The target is a YbgA family protein from Kurthia, and the sequence used may represent a single domain of it.

Target sequence: MKQQEQLWATKKYHVMFYSQKHYEQIRHMMRERCTIEALQQTIDEALRQSPTLGSQINAIQHMWGYFKKMATPDEKATYVTLLEKRDVWQLLDYIRTLADRYNVSYLQKSTILQQRLS

The starting design was a minibinder of 76 residues: NASNITLFEVDELADEIRASDDDEVLIEENKKYLTPEAVKIIRSKIRENPELFGPAAMVEPLLKRLDELEAKAAAQ

Predicted starting complex, target first:
């Protein structure tokens, strides 16, 4: 299970961004102590789905949770403005910026935040 | 059983606590983690794993919320 836990920690918000259904499925699989192969297969399937705005925003709101108590008023205002616009890619870029600023290693290792656009 | 709480389960609970302001939903969905025995183990795992849960500035608000949820759950 250590290998599965390490893999899942890096993929959790990536899967959530793409498919809430697969996110919930993997949570059940992990509670049942799935194999690494089953976990990888379900992750791969999740990432082939077409994300909805709802799943994208849900993942972003979960990642924002790391900053809710630490963010300055200006940082919170920036987040709220981007969230109101539903600007998903700017929200991801902003979350990545905050993860680097506050040195949040869990988020820095999260593969959804490693999907840079030039 | 509180003694079998995995780090995965602690991380999942922490993620939901960070994401939600709805204490009643959190309690209903997570009752088995909000007993005194479970909370004691969860607090220890959070404090023992700063790579996963972060430094004190990140952890203390999480632990405060966990204690508040435990107290609310006990009152029900």
């Amino acid at each position: 299970m250590k290998q599965q836990e390490q893999l899942w920690a890096t993929k959790k918000y990536h899967v959530m961004f793409y498919s809430q259904k697969h996110y919930e499925q993997i949570r059940h699989m992990m509670r049942e102590r799935c194999t690494i192969e089953a976990l990888q297969q379900t992750i791969d399937e999740a990432l082939r789905q077409s994300p909805t705005l709802g799943s994208q925003i849900n993942a972003i709101q979960h990642m924002w949770g790391y900053f809710k108590k630490m963010a300055t008023p200006d940082e919170k205002a920036t987040y709220v403005t981007l969230l109101e616009k539903r600007d998903v890619w700017q929200l991801l870029d902003y979350i990545r910026t905050l993860a680097d600023r506050y040195n949040v290693s869990y988020l820095q290792k999260s593969t959804i935040l490693q999907q840079r656009l030039s | 059983n509180a003694s079998n709480i995995t780090l995965f389960e602690v991380d999942e609970l922490a993620d939901e606590i960070r994401a939600s302001d709805d204490d009643e939903v959190l309690i209903e969905e997570n009752k088995k983690y909000l007993t005194p025995e479970a909370v004691k183990i969860i607090r220890s795992k959070i404090r023992e794993n700063p790579e996963l849960f972060g430094p004190a500035a990140m952890v203390e608000p999480l632990l405060k919320r966990l204690d508040e949820l435990e107290a609310k759950a006990a009152a029900q």

The site was a largely helical surface where the target's basic residues (K12, R27, R31, K68) lay among aromatic ones (W8, Y13, H62, Y66, Y106). The binder met it mainly with helix 1. All structures and binding outcomes here are computational estimates, and none was measured. Each candidate carried one mutation in the binder and was compared with the incumbent, the best design up to that point.

## Candidate 1: E51D

The loop mutation E51D ranked about level with the starting design, which remained the incumbent. Glutamate had formed a salt bridge with target K109 and a backbone hydrogen bond with target S105. The shorter aspartate only grazed S105, suggesting that those contacts contributed little.

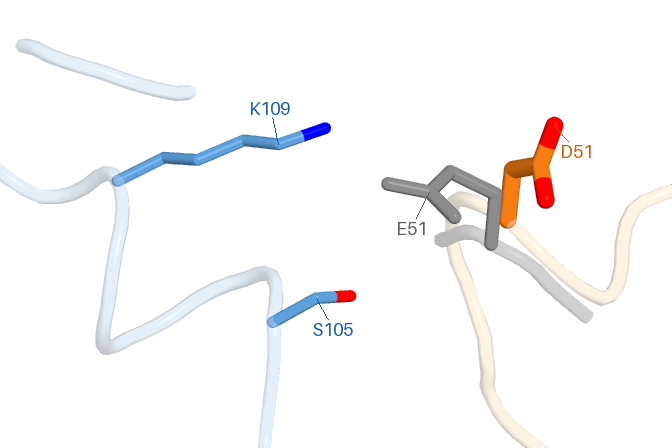
Binder mutation E51D with target S105 and K109, showing the old side chain in gray, the new one in orange and target residues in blue. In every panel, a dashed line is a polar contact in that particular model; the description keeps to bonds found in a majority of the models.

## Candidate 2: D11E

D11E, in helix 1, left predicted affinity essentially unchanged and was not kept. Aspartate had paired with the charge of target K12 while packing against and hydrogen bonding to target Y106. Glutamate, one methylene longer, merely brushed Y106, yet the loss of contacts carried no evident cost.

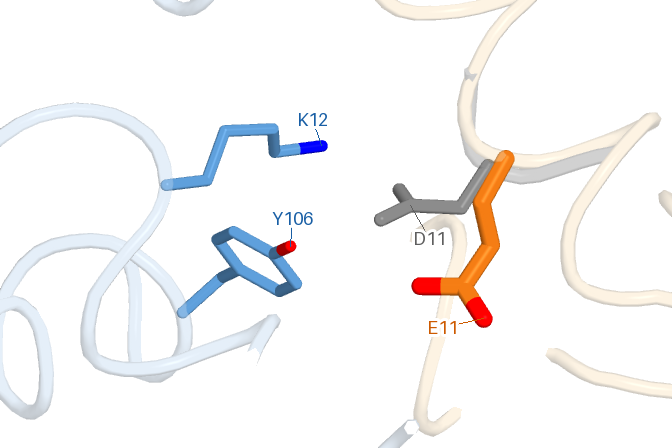
D11E with target K12 and Y106.

## Candidate 3: D15A

The predicted effect of D15A, in helix 1, was neutral, and the incumbent stayed. Removing the carboxylate ended a salt bridge with target K12 and a hydrogen bond to target Y13, leaving only faint contacts. Binder R18 also lost its hydrogen bond to target Y66, while binder E12 gained one to target W8, which may have compensated.

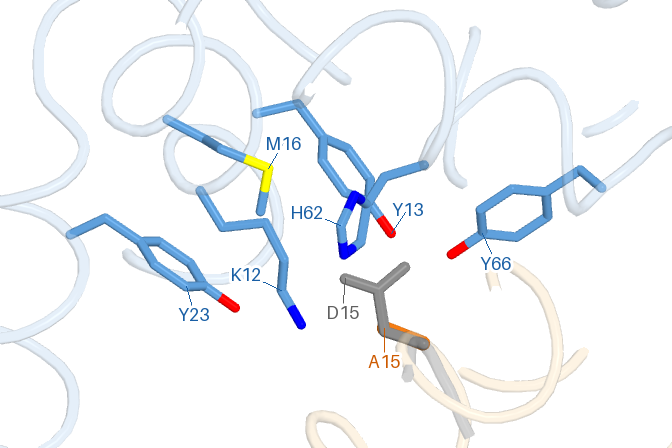
D15A with nearby target residues, including K12, Y13 and H62.

## Candidate 4: L52I

The loop mutant L52I was predicted to bind more weakly and was discarded. Both isomers packed against target Y106, but binder D15 lost its salt bridge with target K12. Since that bridge had been dispensable in D15A, the contacts did not explain the decline.

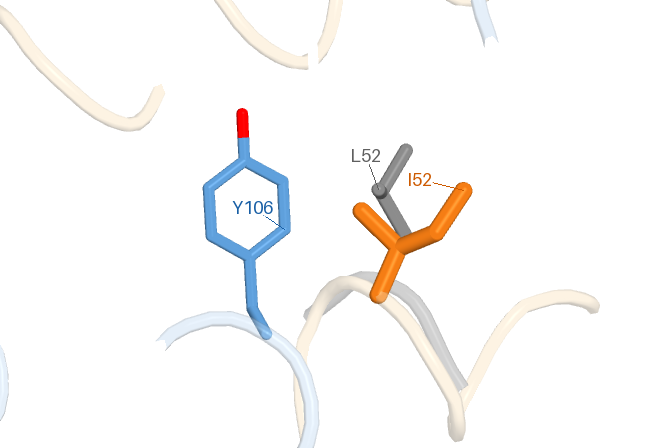
L52I with target Y106.

## Candidate 5: R18A

With R18A, in helix 1, predicted affinity decreased sharply, so arginine stayed. Alanine retained the packing against target G65 and Y66 and the backbone hydrogen bond with target K68, but could not hydrogen bond to Y66.

Farther away, binder E12 lost its bonds to target K12 and Y23, and binder E51 its bond to target S105. New contacts from binder L7 to target E5 and binder A19 to target K68 did not make up the difference. The long arginine may have helped seat the whole helix.

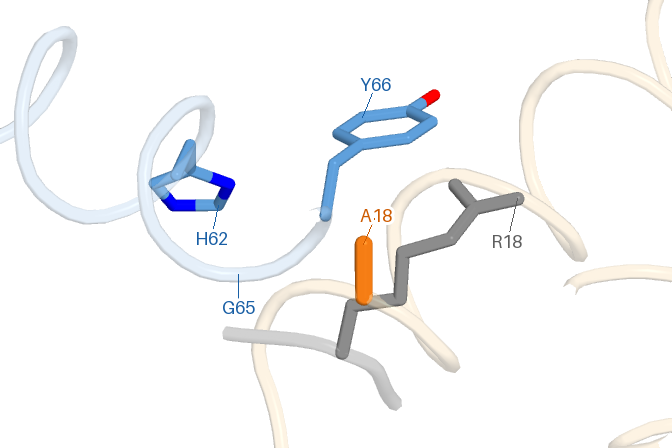
R18A with target H62, G65 and Y66.

## Candidate 6: A19Y

A19Y, in helix 1, was predicted to bind more tightly and became the incumbent. Alanine had packed only against target H62. Tyrosine reached target Q61 as well, and the position gained a backbone hydrogen bond with target K68. The broad ring probably covered surface that a methyl group left open. One turn away, binder D15 exchanged its salt bridge with target K12 for a hydrogen bond to H62.

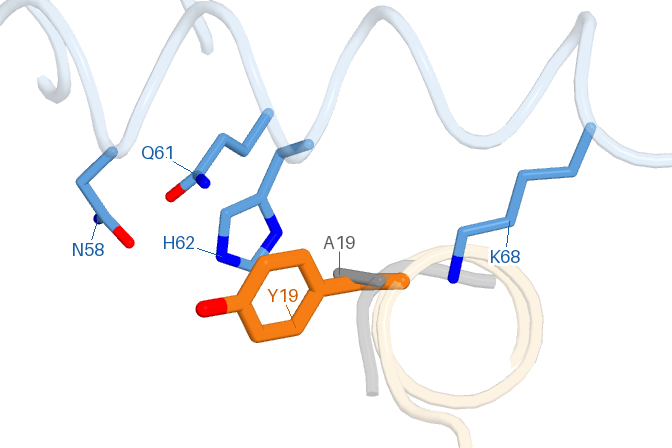
A19Y with target N58, Q61, H62 and K68.

## Candidate 7: P55N

The loop mutation P55N ranked alongside the A19Y incumbent and was not adopted. Proline had made no consistent contact, whereas the asparagine amide hydrogen bonded to the target backbone at Y102 and N103. Binder G54 added backbone hydrogen bonds with target S105, and binder D15 switched back from target H62 to K12. However, binder L52 no longer packed against target Y106, possibly cancelling the gains.

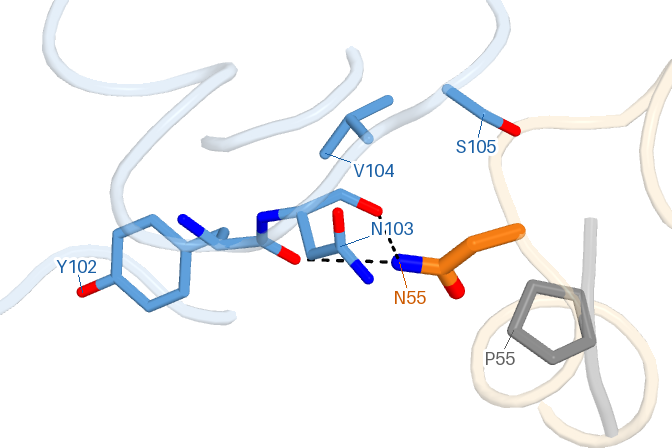
P55N with target Y102, N103, V104 and S105, the old binder overlaid on the new pose.

## Candidate 8: D21K

D21K reversed a charge in the loop after helix 1, with no appreciable predicted effect, and was set aside. Aspartate had formed a salt bridge with target K68, while lysine found no lasting partner. The bridge was probably worth little, as is common for ion pairs exposed to water.

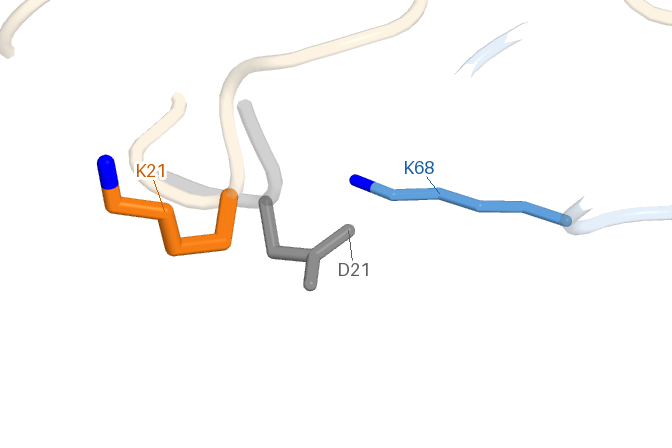
D21K with target K68.

## Candidate 9: F8Y

F8Y, in helix 1, was inferior by the score and was dropped. Phenylalanine had packed against target E5, W8, R27 and M30. Tyrosine kept the last three and the backbone hydrogen bond with E5, and added a hydrogen bond to the backbone of R27. The packing on E5 disappeared, as did the bond from binder D15 to target H62. The new hydrogen bond may not have repaid the cost of placing a hydroxyl in a partly nonpolar patch.

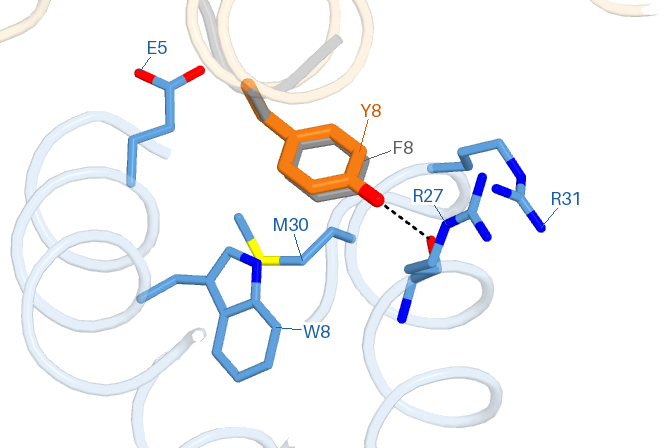
F8Y with target E5, W8, R27, M30 and R31.

## Candidate 10: R18K

R18K kept the positive charge in helix 1 but ranked lower, leaving the incumbent in place. Lysine still packed against target G65 and Y66, but both the hydrogen bond to Y66 and the backbone bond with target K68 were gone. Taken with R18A, this suggested that the position benefited from arginine's reach and flat guanidinium group, for which charge alone was no substitute.

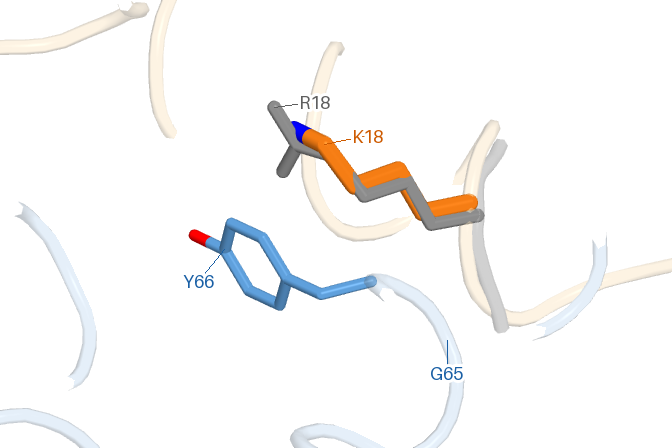
R18K with target G65 and Y66.

## Candidate 11: Y19S

The predicted effect of Y19S, in helix 1, was negative, and tyrosine was retained. Serine packed only against target H62, as the original alanine had, giving up target Q61 and the backbone hydrogen bond with target K68. This supported the inference that tyrosine helped through its large ring, since a small residue bearing a hydroxyl did not match it.

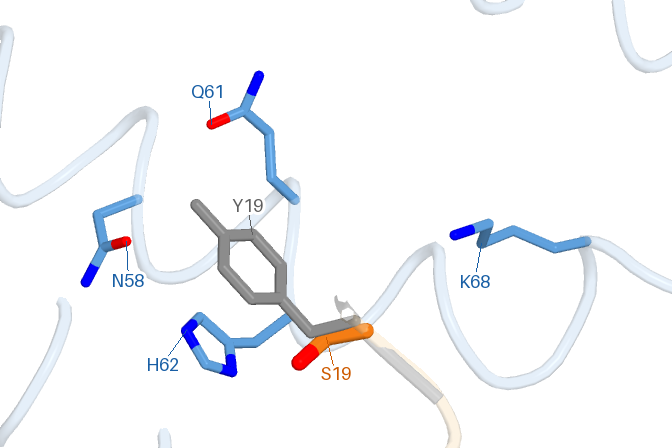
Y19S with target N58, Q61, H62 and K68.

## Candidate 12: M58T

M58T, in helix 4, was comparable by the score and did not replace the incumbent. Methionine had packed against target V104, whereas the shorter threonine had no persistent contact. Binder L7 picked up packing against target K2 and E5, and binder E51 a backbone hydrogen bond with target K109. Methionine's contribution appeared small or easily offset.

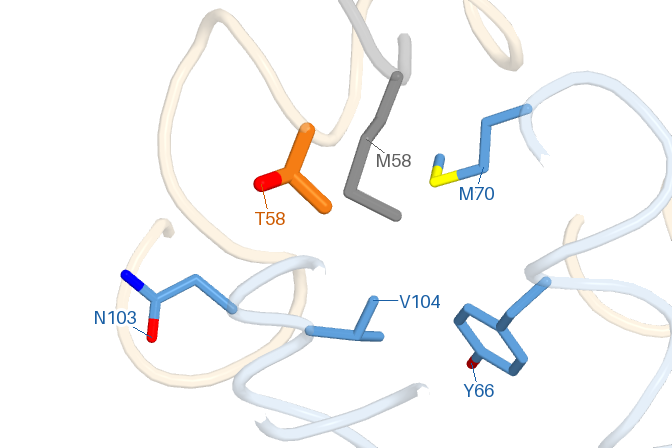
M58T with target Y66, M70, N103 and V104.

## Candidate 13: M58Y

At the same position, M58Y was predicted to bind more weakly and was rejected. Tyrosine lost the packing against target V104 and only skimmed target Y102 and N103. Binder E51 gained a backbone bond with target K109, but binder R18 lost its own with target K68, and binder F8 stopped packing against target E5. As threonine had been tolerated, the likelier problem was a bulky ring disturbing the fit.

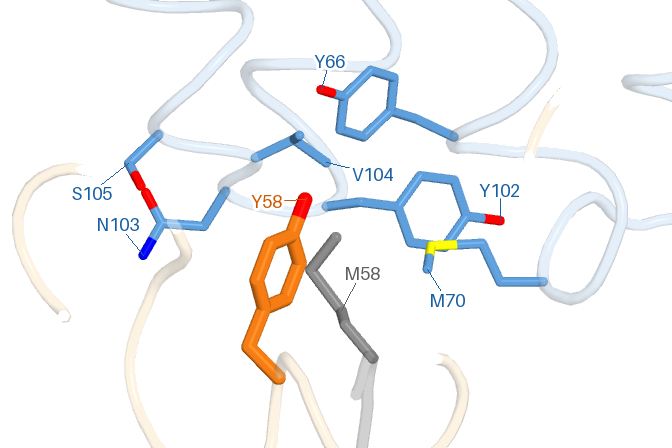
M58Y with nearby target residues, including Y102, N103 and V104.

## Candidate 14: D21Q

Predicted affinity held roughly steady with the loop mutation D21Q, which was not carried forward. Neutral glutamine reduced the salt bridge with target K68 to a glancing contact, and binder D15 moved from target H62 to K12. Like D21K, this suggested that the position did not need an acid.

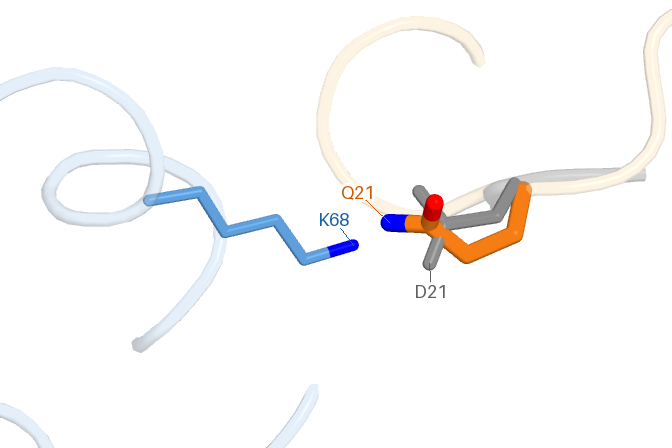
D21Q with target K68.

## Candidate 15: D15T

D15T, in helix 1, ranked about the same as the incumbent, which stood. Aspartate had packed against and hydrogen bonded to target Y13 and H62. Threonine kept the packing on Y13 and hydrogen bonded to target K12 instead. As with D15A, binder E12 gained a hydrogen bond to target W8, so this polar region seemed able to rearrange at little cost.

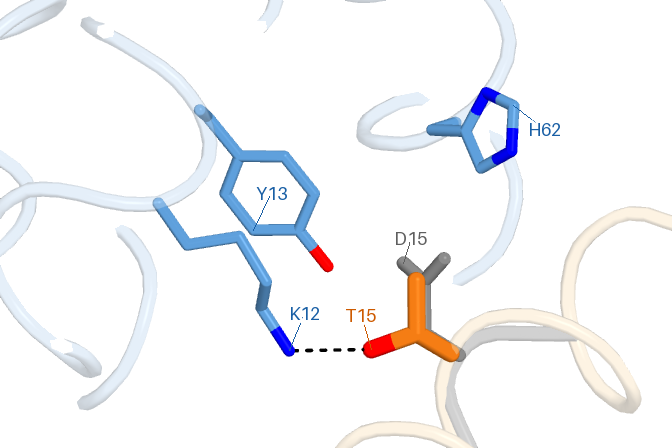
D15T with target K12, Y13 and H62.

## Candidate 16: D11W

D11W, in helix 1, ranked far lower and was discarded. Tryptophan packed against target A9 but gave up aspartate's contacts with target K12 and Y106. Binder D15 shifted from target H62 to K12, and binder E12 gained a hydrogen bond to target W8. D11E had lost much the same aspartate contacts without penalty, so the indole's bulk was the more plausible cause.

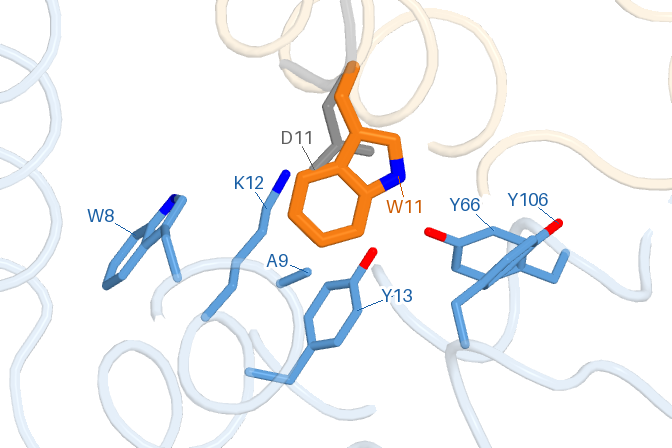
D11W with nearby target residues, including A9, K12 and Y106.

## Candidate 17: S20E

The predicted effect of the loop mutation S20E was negligible, and it was not kept. Serine had been in marginal contact with target K68, and glutamate formed no stable pair with that lysine despite its opposite charge. Elsewhere, binder L7 gained packing against target E5, while binder E12 lost packing against target R27.

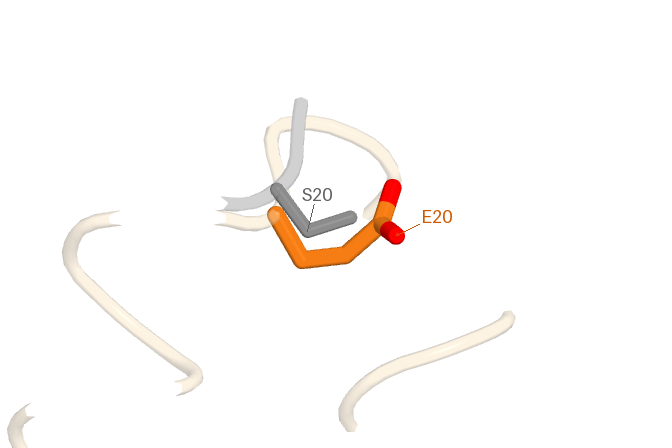
S20E, with no target residue near enough to be drawn.

## Candidate 18: E12D

With E12D, in helix 1, predicted affinity increased, and this candidate became the incumbent, carrying A19Y with it. Glutamate had hydrogen bonded to target Y23 and made both packing and a salt bridge with target R27. Aspartate gave up the Y23 bond and the packing but formed salt bridges with both R27 and R31. The shorter side chain apparently placed its charge better for the two arginines.

Nearby, binder F8 traded packing against target E5 for R31, and binder N4 gained a backbone hydrogen bond with target R33. Binder D15 returned from target H62 to K12.

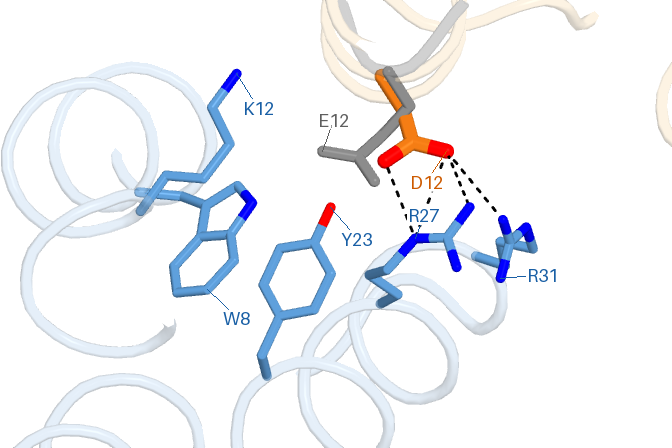
E12D with target W8, K12, Y23, R27 and R31.

## Candidate 19: E51K

The loop mutant E51K was predicted to bind about as tightly as the incumbent and was not adopted. By this stage glutamate made only slight contact with target S105 and K109, so reversing its charge had little to disrupt. Lysine brushed S105, and binder F8 regained packing against target E5.

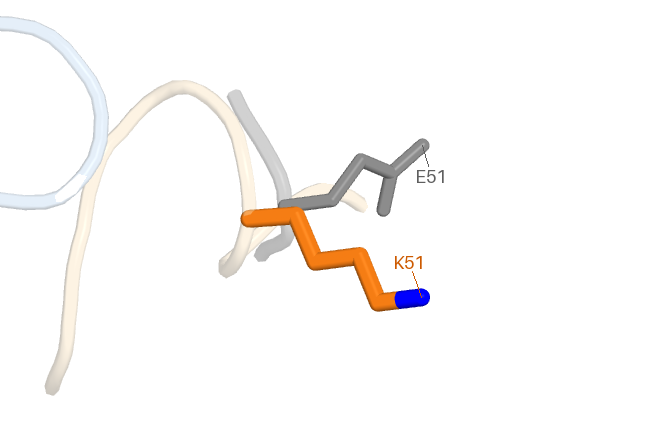
E51K, with no target residue near enough to be drawn.

## Final design

The best design overall was candidate 18, combining A19Y and E12D. It ranked far higher than the starting design, and its interface was predicted with confidence.

Final sequence: NASNITLFEVDDLADEIRYSDDDEVLIEENKKYLTPEAVKIIRSKIRENPELFGPAAMVEPLLKRLDELEAKAAAQ

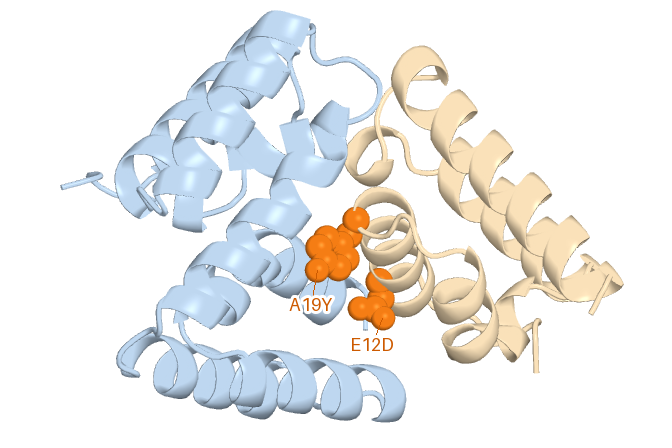
The final complex, with the target in pale blue, the binder in pale orange and the changed side chains, D12 and Y19, as orange spheres.

## What the target favored

The predictions favored an interface carried by four positions along binder helix 1. Position 8 preferred phenylalanine to tyrosine against target W8, R27, M30 and R31. Position 12 preferred the short acid aspartate, paired with target R27 and R31. Position 18 did best with arginine, lying against target G65 and Y66 and hydrogen bonding to the latter. Position 19 favored a large aromatic side chain, tyrosine, against target Q61 and H62. Outside the helix, leucine ranked above isoleucine at binder position 52, beside target Y106.

The changes to avoid, by these predictions, were above all alanine at binder position 18 and tryptophan at 11, followed by lysine at 18, a small residue at 19, tyrosine at 8 or 58 and isoleucine at 52. Binder positions 15, 20, 21, 51 and 55 tolerated every substitution tried. Several of them lost salt bridges or gained hydrogen bonds without changing the ranking, so a polar contact alone was a poor guide to predicted affinity.